Q: The target is a DUF4440 domain-containing protein from Limimaricola: MILPFPNLRPFPGSARKSIPPQEALLWKIERTLWGGRLSEARASTAADAVFILPDQSCPLRGVDIWTGWLQASDWSSVSLLDRLFTRSGGTILLAYRVSANQADSAIFEALCMSSFHLREGDWLRVSHQQTLLA

The starting binder is a nanobody, numbered sequentially: EVQLVESGGGLVQTGDSLRLSCAASGSTGTPLYWAWFRQAPGKQRELVARVNMYGSTNYADFAKVRFTISRDTAKQTVYLQMSSLRPEDTAVYYCAVTLFMRNYWGQGTQVTVSS

Predicted structure:
Amino acid sequence: MILPFPNLRPFPGSARKSIPPQEALLWKIERTLWGGRLSEARASTAADAVFILPDQSCPLRGVDIWTGWLQASDWSSVSLLDRLFTRSGGTILLAYRVSANQADSAIFEALCMSSFHLREGDWLRVSHQQTLLA
Amino acid sequence: EVQLVESGGGLVQTGDSLRLSCAASGSTGTPLYWAWFRQAPGKQRELVARVNMYGSTNYADFAKVRFTISRDTAKQTVYLQMSSLRPEDTAVYYCAVTLFMRNYWGQGTQVTVSS
Repeated sequence: MILPFPNLRPFPGSARKSIPPQEALLWKIERTLWGGRLSEARASTAADAVFILPDQSCPLRGVDIWTGWLQASDWSSVSLLDRLFTRSGGTILLAYRVSANQADSAIFEALCMSSFHLREGDWLRVSHQQTLLA
Repeated sequence: EVQLVESGGGLVQTGDSLRLSCAASGSTGTPLYWAWFRQAPGKQRELVARVNMYGSTNYADFAKVRFTISRDTAKQTVYLQMSSLRPEDTAVYYCAVTLFMRNYWGQGTQVTVSS
């Protein structure tokens, strides 16, 4: 279980908003899909998770999700943009637009969604979906 | 494991044409993008052209008129047709593909354009 936000931030007269620690943690976790750290991405993903990827004709599960990732080059930069965080019952949804770049030119752009469920004290990704942008 | 093999580079004269090829092997899926990059000595690697799985293409400004990217999905191969070559086109040309959320690179092929 992600703990409740440990501080009730006072907003004296003029305050800036910050992302709650629970949300910030999940965005860090989501970035591991894009940062070339396969072991971290796998550790935060449930063994029975389902991925739907634009270059695959079937939904992926288990080890099929991770096929080929060990040989990939790292992106020169990755931006997770237009972020949306929402909670629906015991599931947290992250939606975003990814722009993954090489040599200062965007090479991969997609709308993405991941869902997370709390399992035995850890938030685990249970689904991920990408829609390729033209 | 995805492997990319570029071919077709070489030494040519100003004004010549050259066709680069890049074959992907070890892949069980269709790449989301195929791309060509180039890197001249002392310069940063830069995008030349890309094509996505739907056939949509994008070109760098210097390439829009003189270069054409194309693909043969049955052969898992991407091509770069280069025309009206100039000495400033001299570079190592790299093939890249995006598959399973990752980008893969070939080892590069040298193109040298003499005046």

A: All structures and binding effects here are computed, not measured.

Q: What does N to K at position 58 do?

A: Predicted affinity is essentially unchanged. In CDR2, N58 has no lasting target contact, and lysine only grazes target A106. Elsewhere, binder R102 gains a salt bridge to target D74, while binder R50 loses contacts. The starting design remains the template.

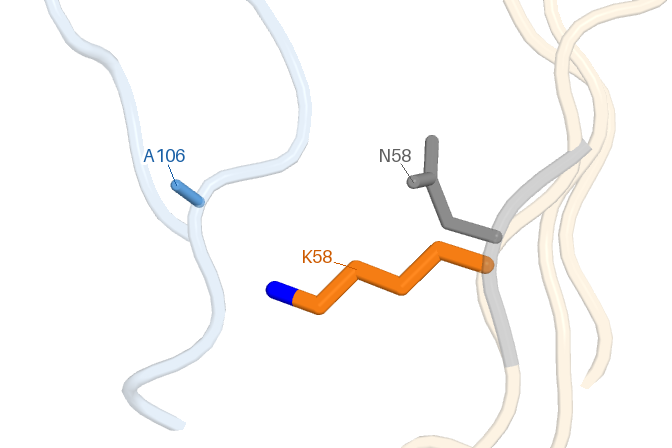
N to K at position 58 near target A106, with the old side chain gray, the new one orange and target residues blue. The close-ups each come from a single predicted structure, whose polar contacts are dashed; some don't hold up in repeat predictions, and the text doesn't count them.

Q: And T to S at position 28, in CDR1?

A: This is computed to be neutral and is not kept. Neither residue steadily touches the target, so the lost methyl group probably has little to do.

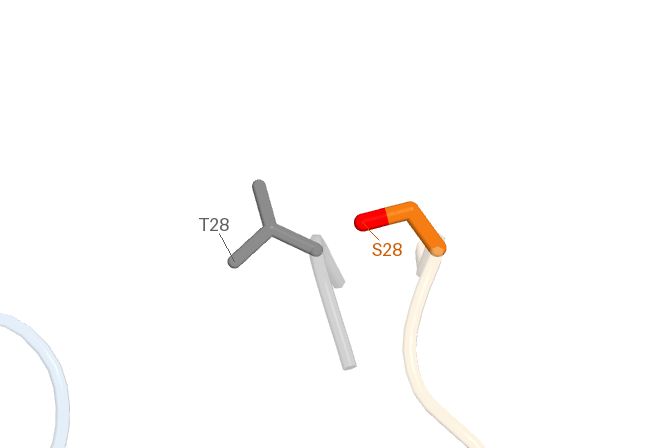
T to S at position 28, with no target residue close enough to draw.

Q: What about N to W at position 103, in CDR3?

A: Predicted affinity holds level, and the template stays. Asparagine rests against target W75. Tryptophan also reaches target Q102 and I107 and forms a backbone hydrogen bond with S73, but losses at binder M53 and M101 may offset this.

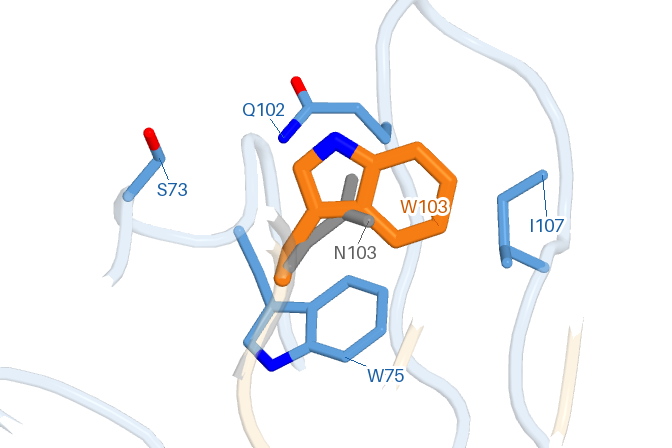
N to W at position 103, with target S73, W75, Q102 and I107.

Q: How does L to M at position 99 fare?

A: It is expected to leave affinity about the same, so leucine stays. This CDR3 leucine lies against target D55, which methionine only brushes. That contact between a nonpolar side chain and an acidic residue seems to contribute little.

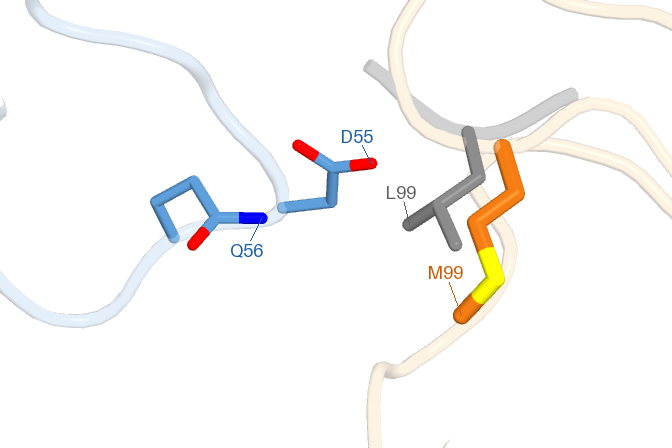
L to M at position 99, with target D55 and Q56.

Q: And G to S at position 29?

A: The mutation is computed to be neutral and is set aside. Glycine in CDR1 skims target Q56, and serine skims D55 too, without gaining a firm hold.

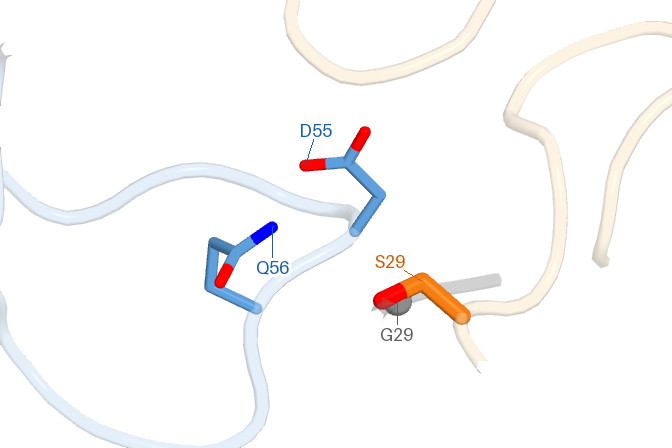
G to S at position 29, with target D55 and Q56.

Q: What happens with L to F at position 32?

A: The binder is predicted to bind more weakly, so the template stands. This CDR1 leucine sits against target P54, D55, F108 and L132. The rigid ring may crowd that site, but the mutant cannot be placed reliably, leaving the cause uncertain.

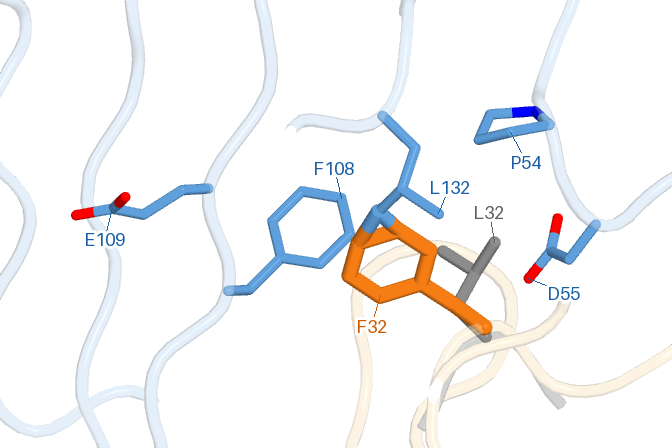
L to F at position 32, with target P54, D55, F108, E109 and L132.

Q: What does N to P at position 103 do?

A: Predicted affinity rises sharply, and this becomes the template. Proline keeps asparagine's contact with target W75, adds S73, D74 and Q102, and hydrogen-bonds through its backbone to S73. Binder T30 also gains a backbone bond to target D55. Tryptophan bonds to S73 without benefit, so a compact nonpolar side chain may be what helps CDR3 settle.

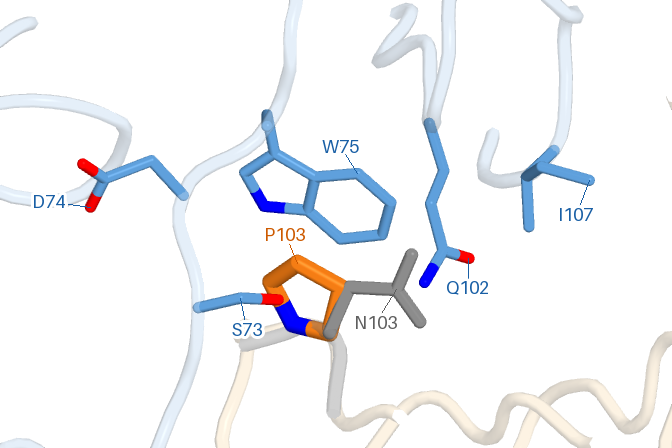
N to P at position 103, with target S73, D74, W75, Q102 and I107.

Q: And Y to W at position 33?

A: This is expected to reduce affinity greatly and is dropped. The CDR1 tyrosine lies on target I107, F108 and L132. Tryptophan may be too large there, though no trustworthy bound arrangement emerges to confirm it.

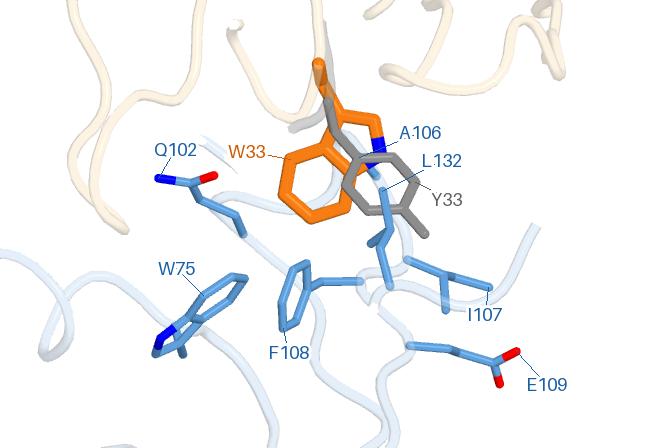
Y to W at position 33, with target residues including I107, F108 and L132.

Q: How does L to F at position 32 fare on this template?

A: Predicted affinity falls steeply, so leucine stays. Phenylalanine touches the same target residues, P54, D55, F108 and L132, while binder V2 loses a hydrogen bond to target Q71. Crowding is plausible, but the contacts hardly explain so large a drop.

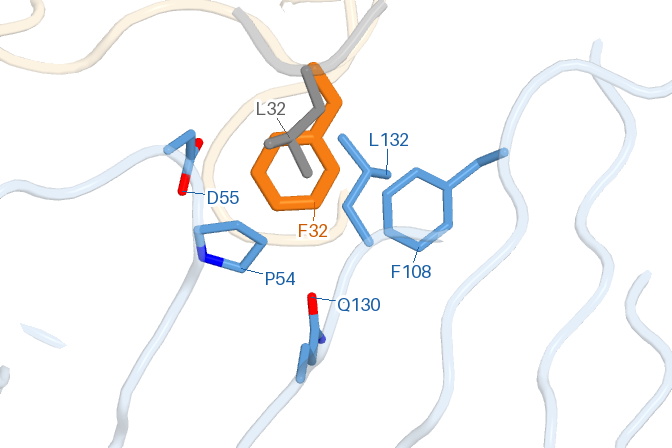
L to F at position 32, with target P54, D55, F108, Q130 and L132.

Q: What about R to H at position 102?

A: It is computed to be strongly unfavorable, and arginine stays. In this template, the CDR3 arginine leans on target W69 and A72 and forms a salt bridge with D74. Histidine, shorter and mostly uncharged, touches Q71 instead. The binder shifts and trades other contacts, suggesting that arginine's reach and charge anchor it.

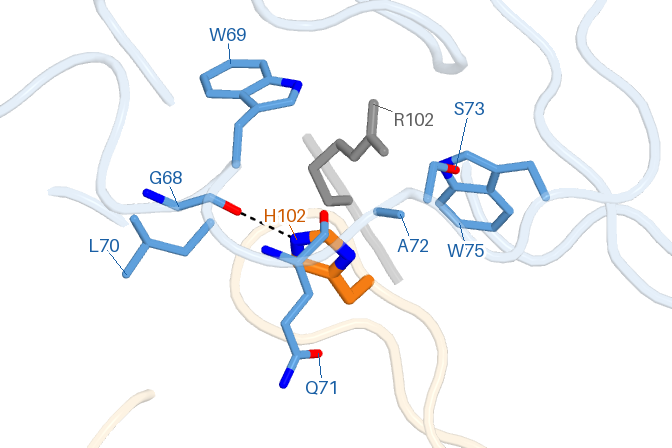
R to H at position 102, with target residues including W69, Q71 and A72.

Q: And M to W at position 101?

A: The binder is predicted to bind more tightly, making this the new template. Methionine in CDR3 occupies a hydrophobic pocket of target L33, W34, F51 and L53. Tryptophan keeps these, gives up target H128, adds W66 and W69, and hydrogen-bonds to the L33 backbone. Its broad ring probably fills this aromatic pocket better.

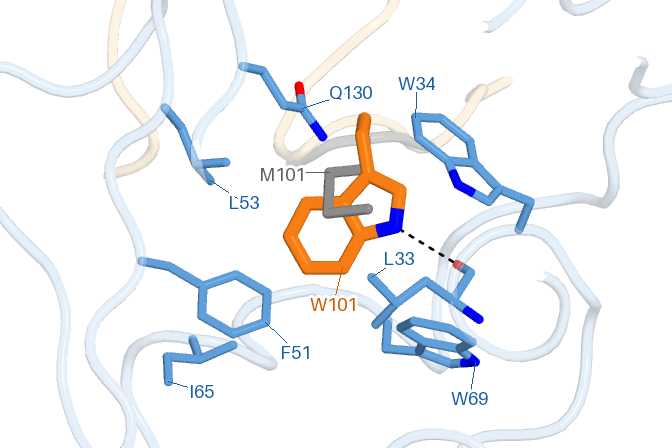
M to W at position 101, with target residues including L33, W34, F51, L53 and W69.

Q: With W101 in the binder, what does L to F at position 32 do?

A: It is expected to reduce affinity and is not kept. Its target neighbors match leucine's, while binder Y104 loses contact with target G68. The repeated penalty suggests a poor fit for the ring.

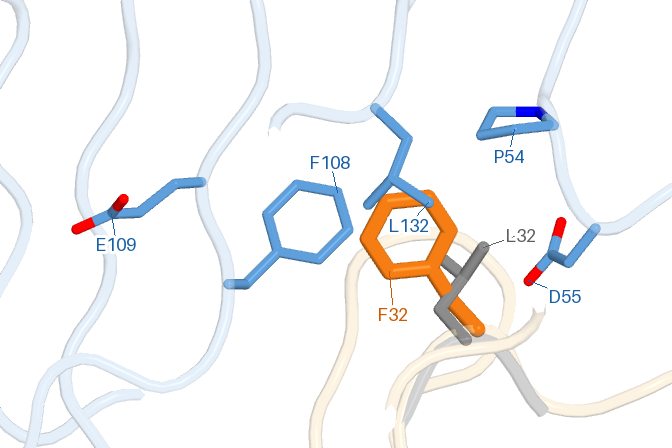
L to F at position 32, with target P54, D55, F108, E109 and L132.

Q: What about Y to N at position 33?

A: Predicted affinity scarcely moves, and tyrosine stays. Asparagine keeps the contact and backbone hydrogen bond with target I107 but loses F108 and L132, while binder T30 regains a bond to target D55. The ring appears dispensable.

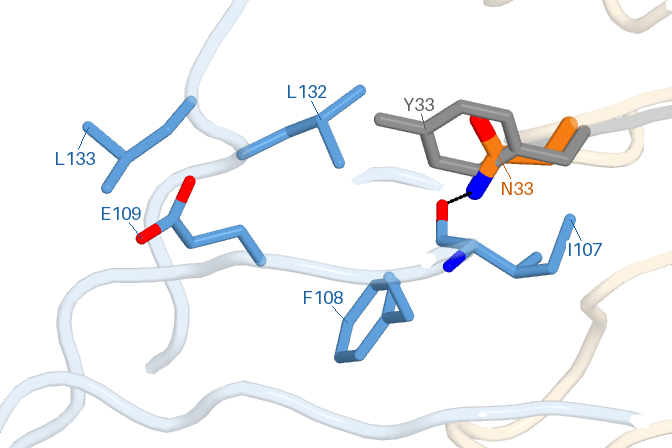
Y to N at position 33, with target residues including I107, F108 and L132.

Q: And P to L at position 103?

A: This is computed to be neutral, so proline stays. Leucine loses target D74 but preserves a backbone bond to S73 and the contacts with W75 and Q102. Proline's ring therefore seems unnecessary if another modest nonpolar side chain replaces it.

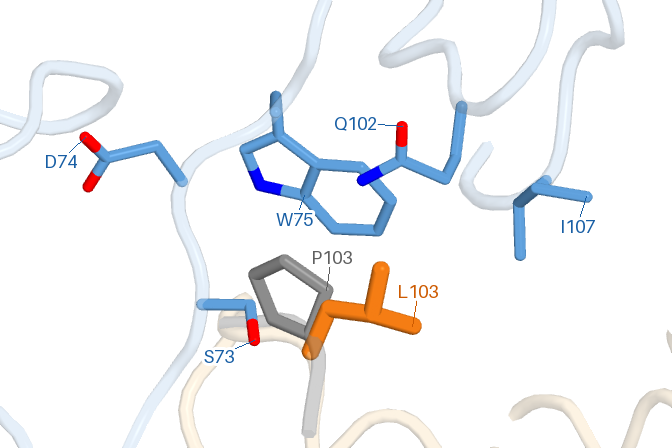
P to L at position 103, with target S73, D74, W75, Q102 and I107.

Q: What does L to S at position 32 do?

A: Predicted affinity rises, and the mutation joins the template. Serine releases target P54 and D55 while keeping F108 and L132. Binder T30 regains its backbone bond to target D55, and binder N52 bonds to the backbone of target L133. Less bulk may let the neighboring loops sit closer.

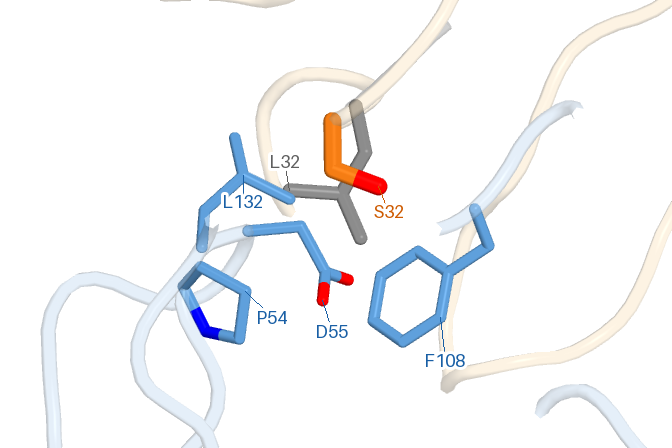
L to S at position 32, with target P54, D55, F108 and L132.

Q: How does L to Y at position 99 fare?

A: No real change in affinity is predicted, and leucine stays. Tyrosine trades leucine's contact with target D55 for glancing ones with D55 and Q56. Binder F100 gains contacts while binder T28 and T30 lose hydrogen bonds, perhaps cancelling out.

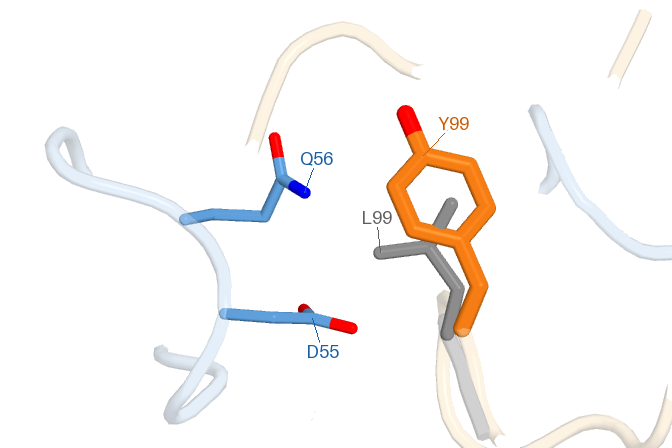
L to Y at position 99, with target D55 and Q56.

Q: And P to R at position 103?

A: The mutant is predicted to bind more weakly and is discarded. Arginine keeps the backbone bond to target S73 and the W75 contact, but swaps Q102 for I107. It forms no salt bridge, so its charge may be unwelcome beside these nonpolar residues.

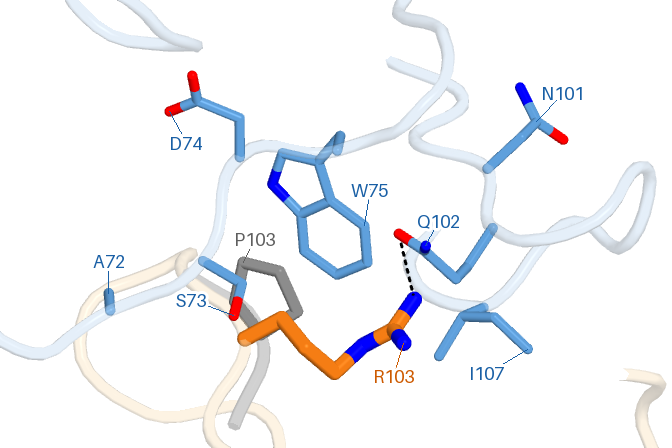
P to R at position 103, with target residues including S73, W75, Q102 and I107.

Q: What about S to W at position 32?

A: Predicted affinity falls sharply, so serine stays. Beyond serine's contacts, tryptophan reaches target P54, D55, A110, Q130 and T131 and hydrogen-bonds to D55. Yet binder R50, N52 and Y54 lose contacts with target A106 and L133, suggesting that the bulk displaces CDR2.

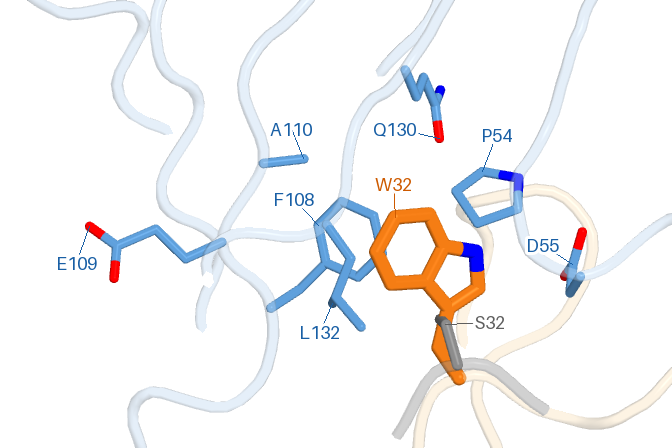
S to W at position 32, with target residues including P54, D55, F108 and L132.

Q: Which design comes out best overall?

A: It is the template carrying S32, W101 and P103, predicted to bind far more tightly than the start, with a confidently modelled interface: EVQLVESGGGLVQTGDSLRLSCAASGSTGTPSYWAWFRQAPGKQRELVARVNMYGSTNYADFAKVRFTISRDTAKQTVYLQMSSLRPEDTAVYYCAVTLFWRPYWGQGTQVTVSS

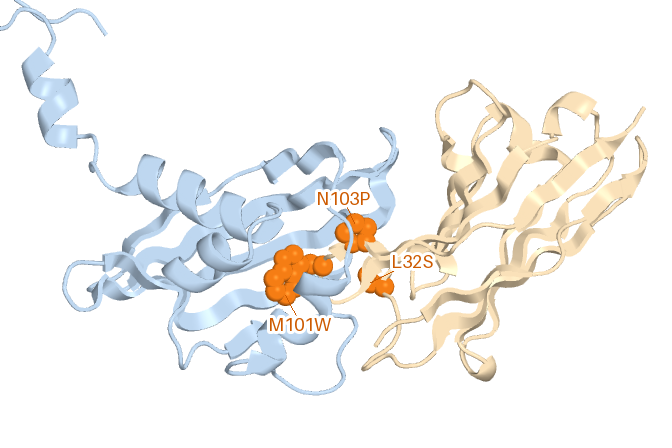
The final complex, with the target pale blue, the binder pale orange and the changed side chains as orange spheres.

Q: What does this target want from a binder?

A: The predictions favor an interface carried by CDR3: tryptophan at binder position 101 for the pocket around target W34, F51 and W69, arginine at 102 to pair with target D74, and proline or leucine at 103 against target W75. In CDR1, they favor a small residue such as serine at 32, beside target F108 and L132, and accept tyrosine or asparagine at 33. Binder positions 28, 29, 58 and 99 appear indifferent to the mutations tried.

They disfavor aromatic bulk at binder position 32, tryptophan at 33, histidine at 102 and arginine at 103. A larger side chain is predicted to help where a pocket can receive it, but extra contacts alone are a poor guide.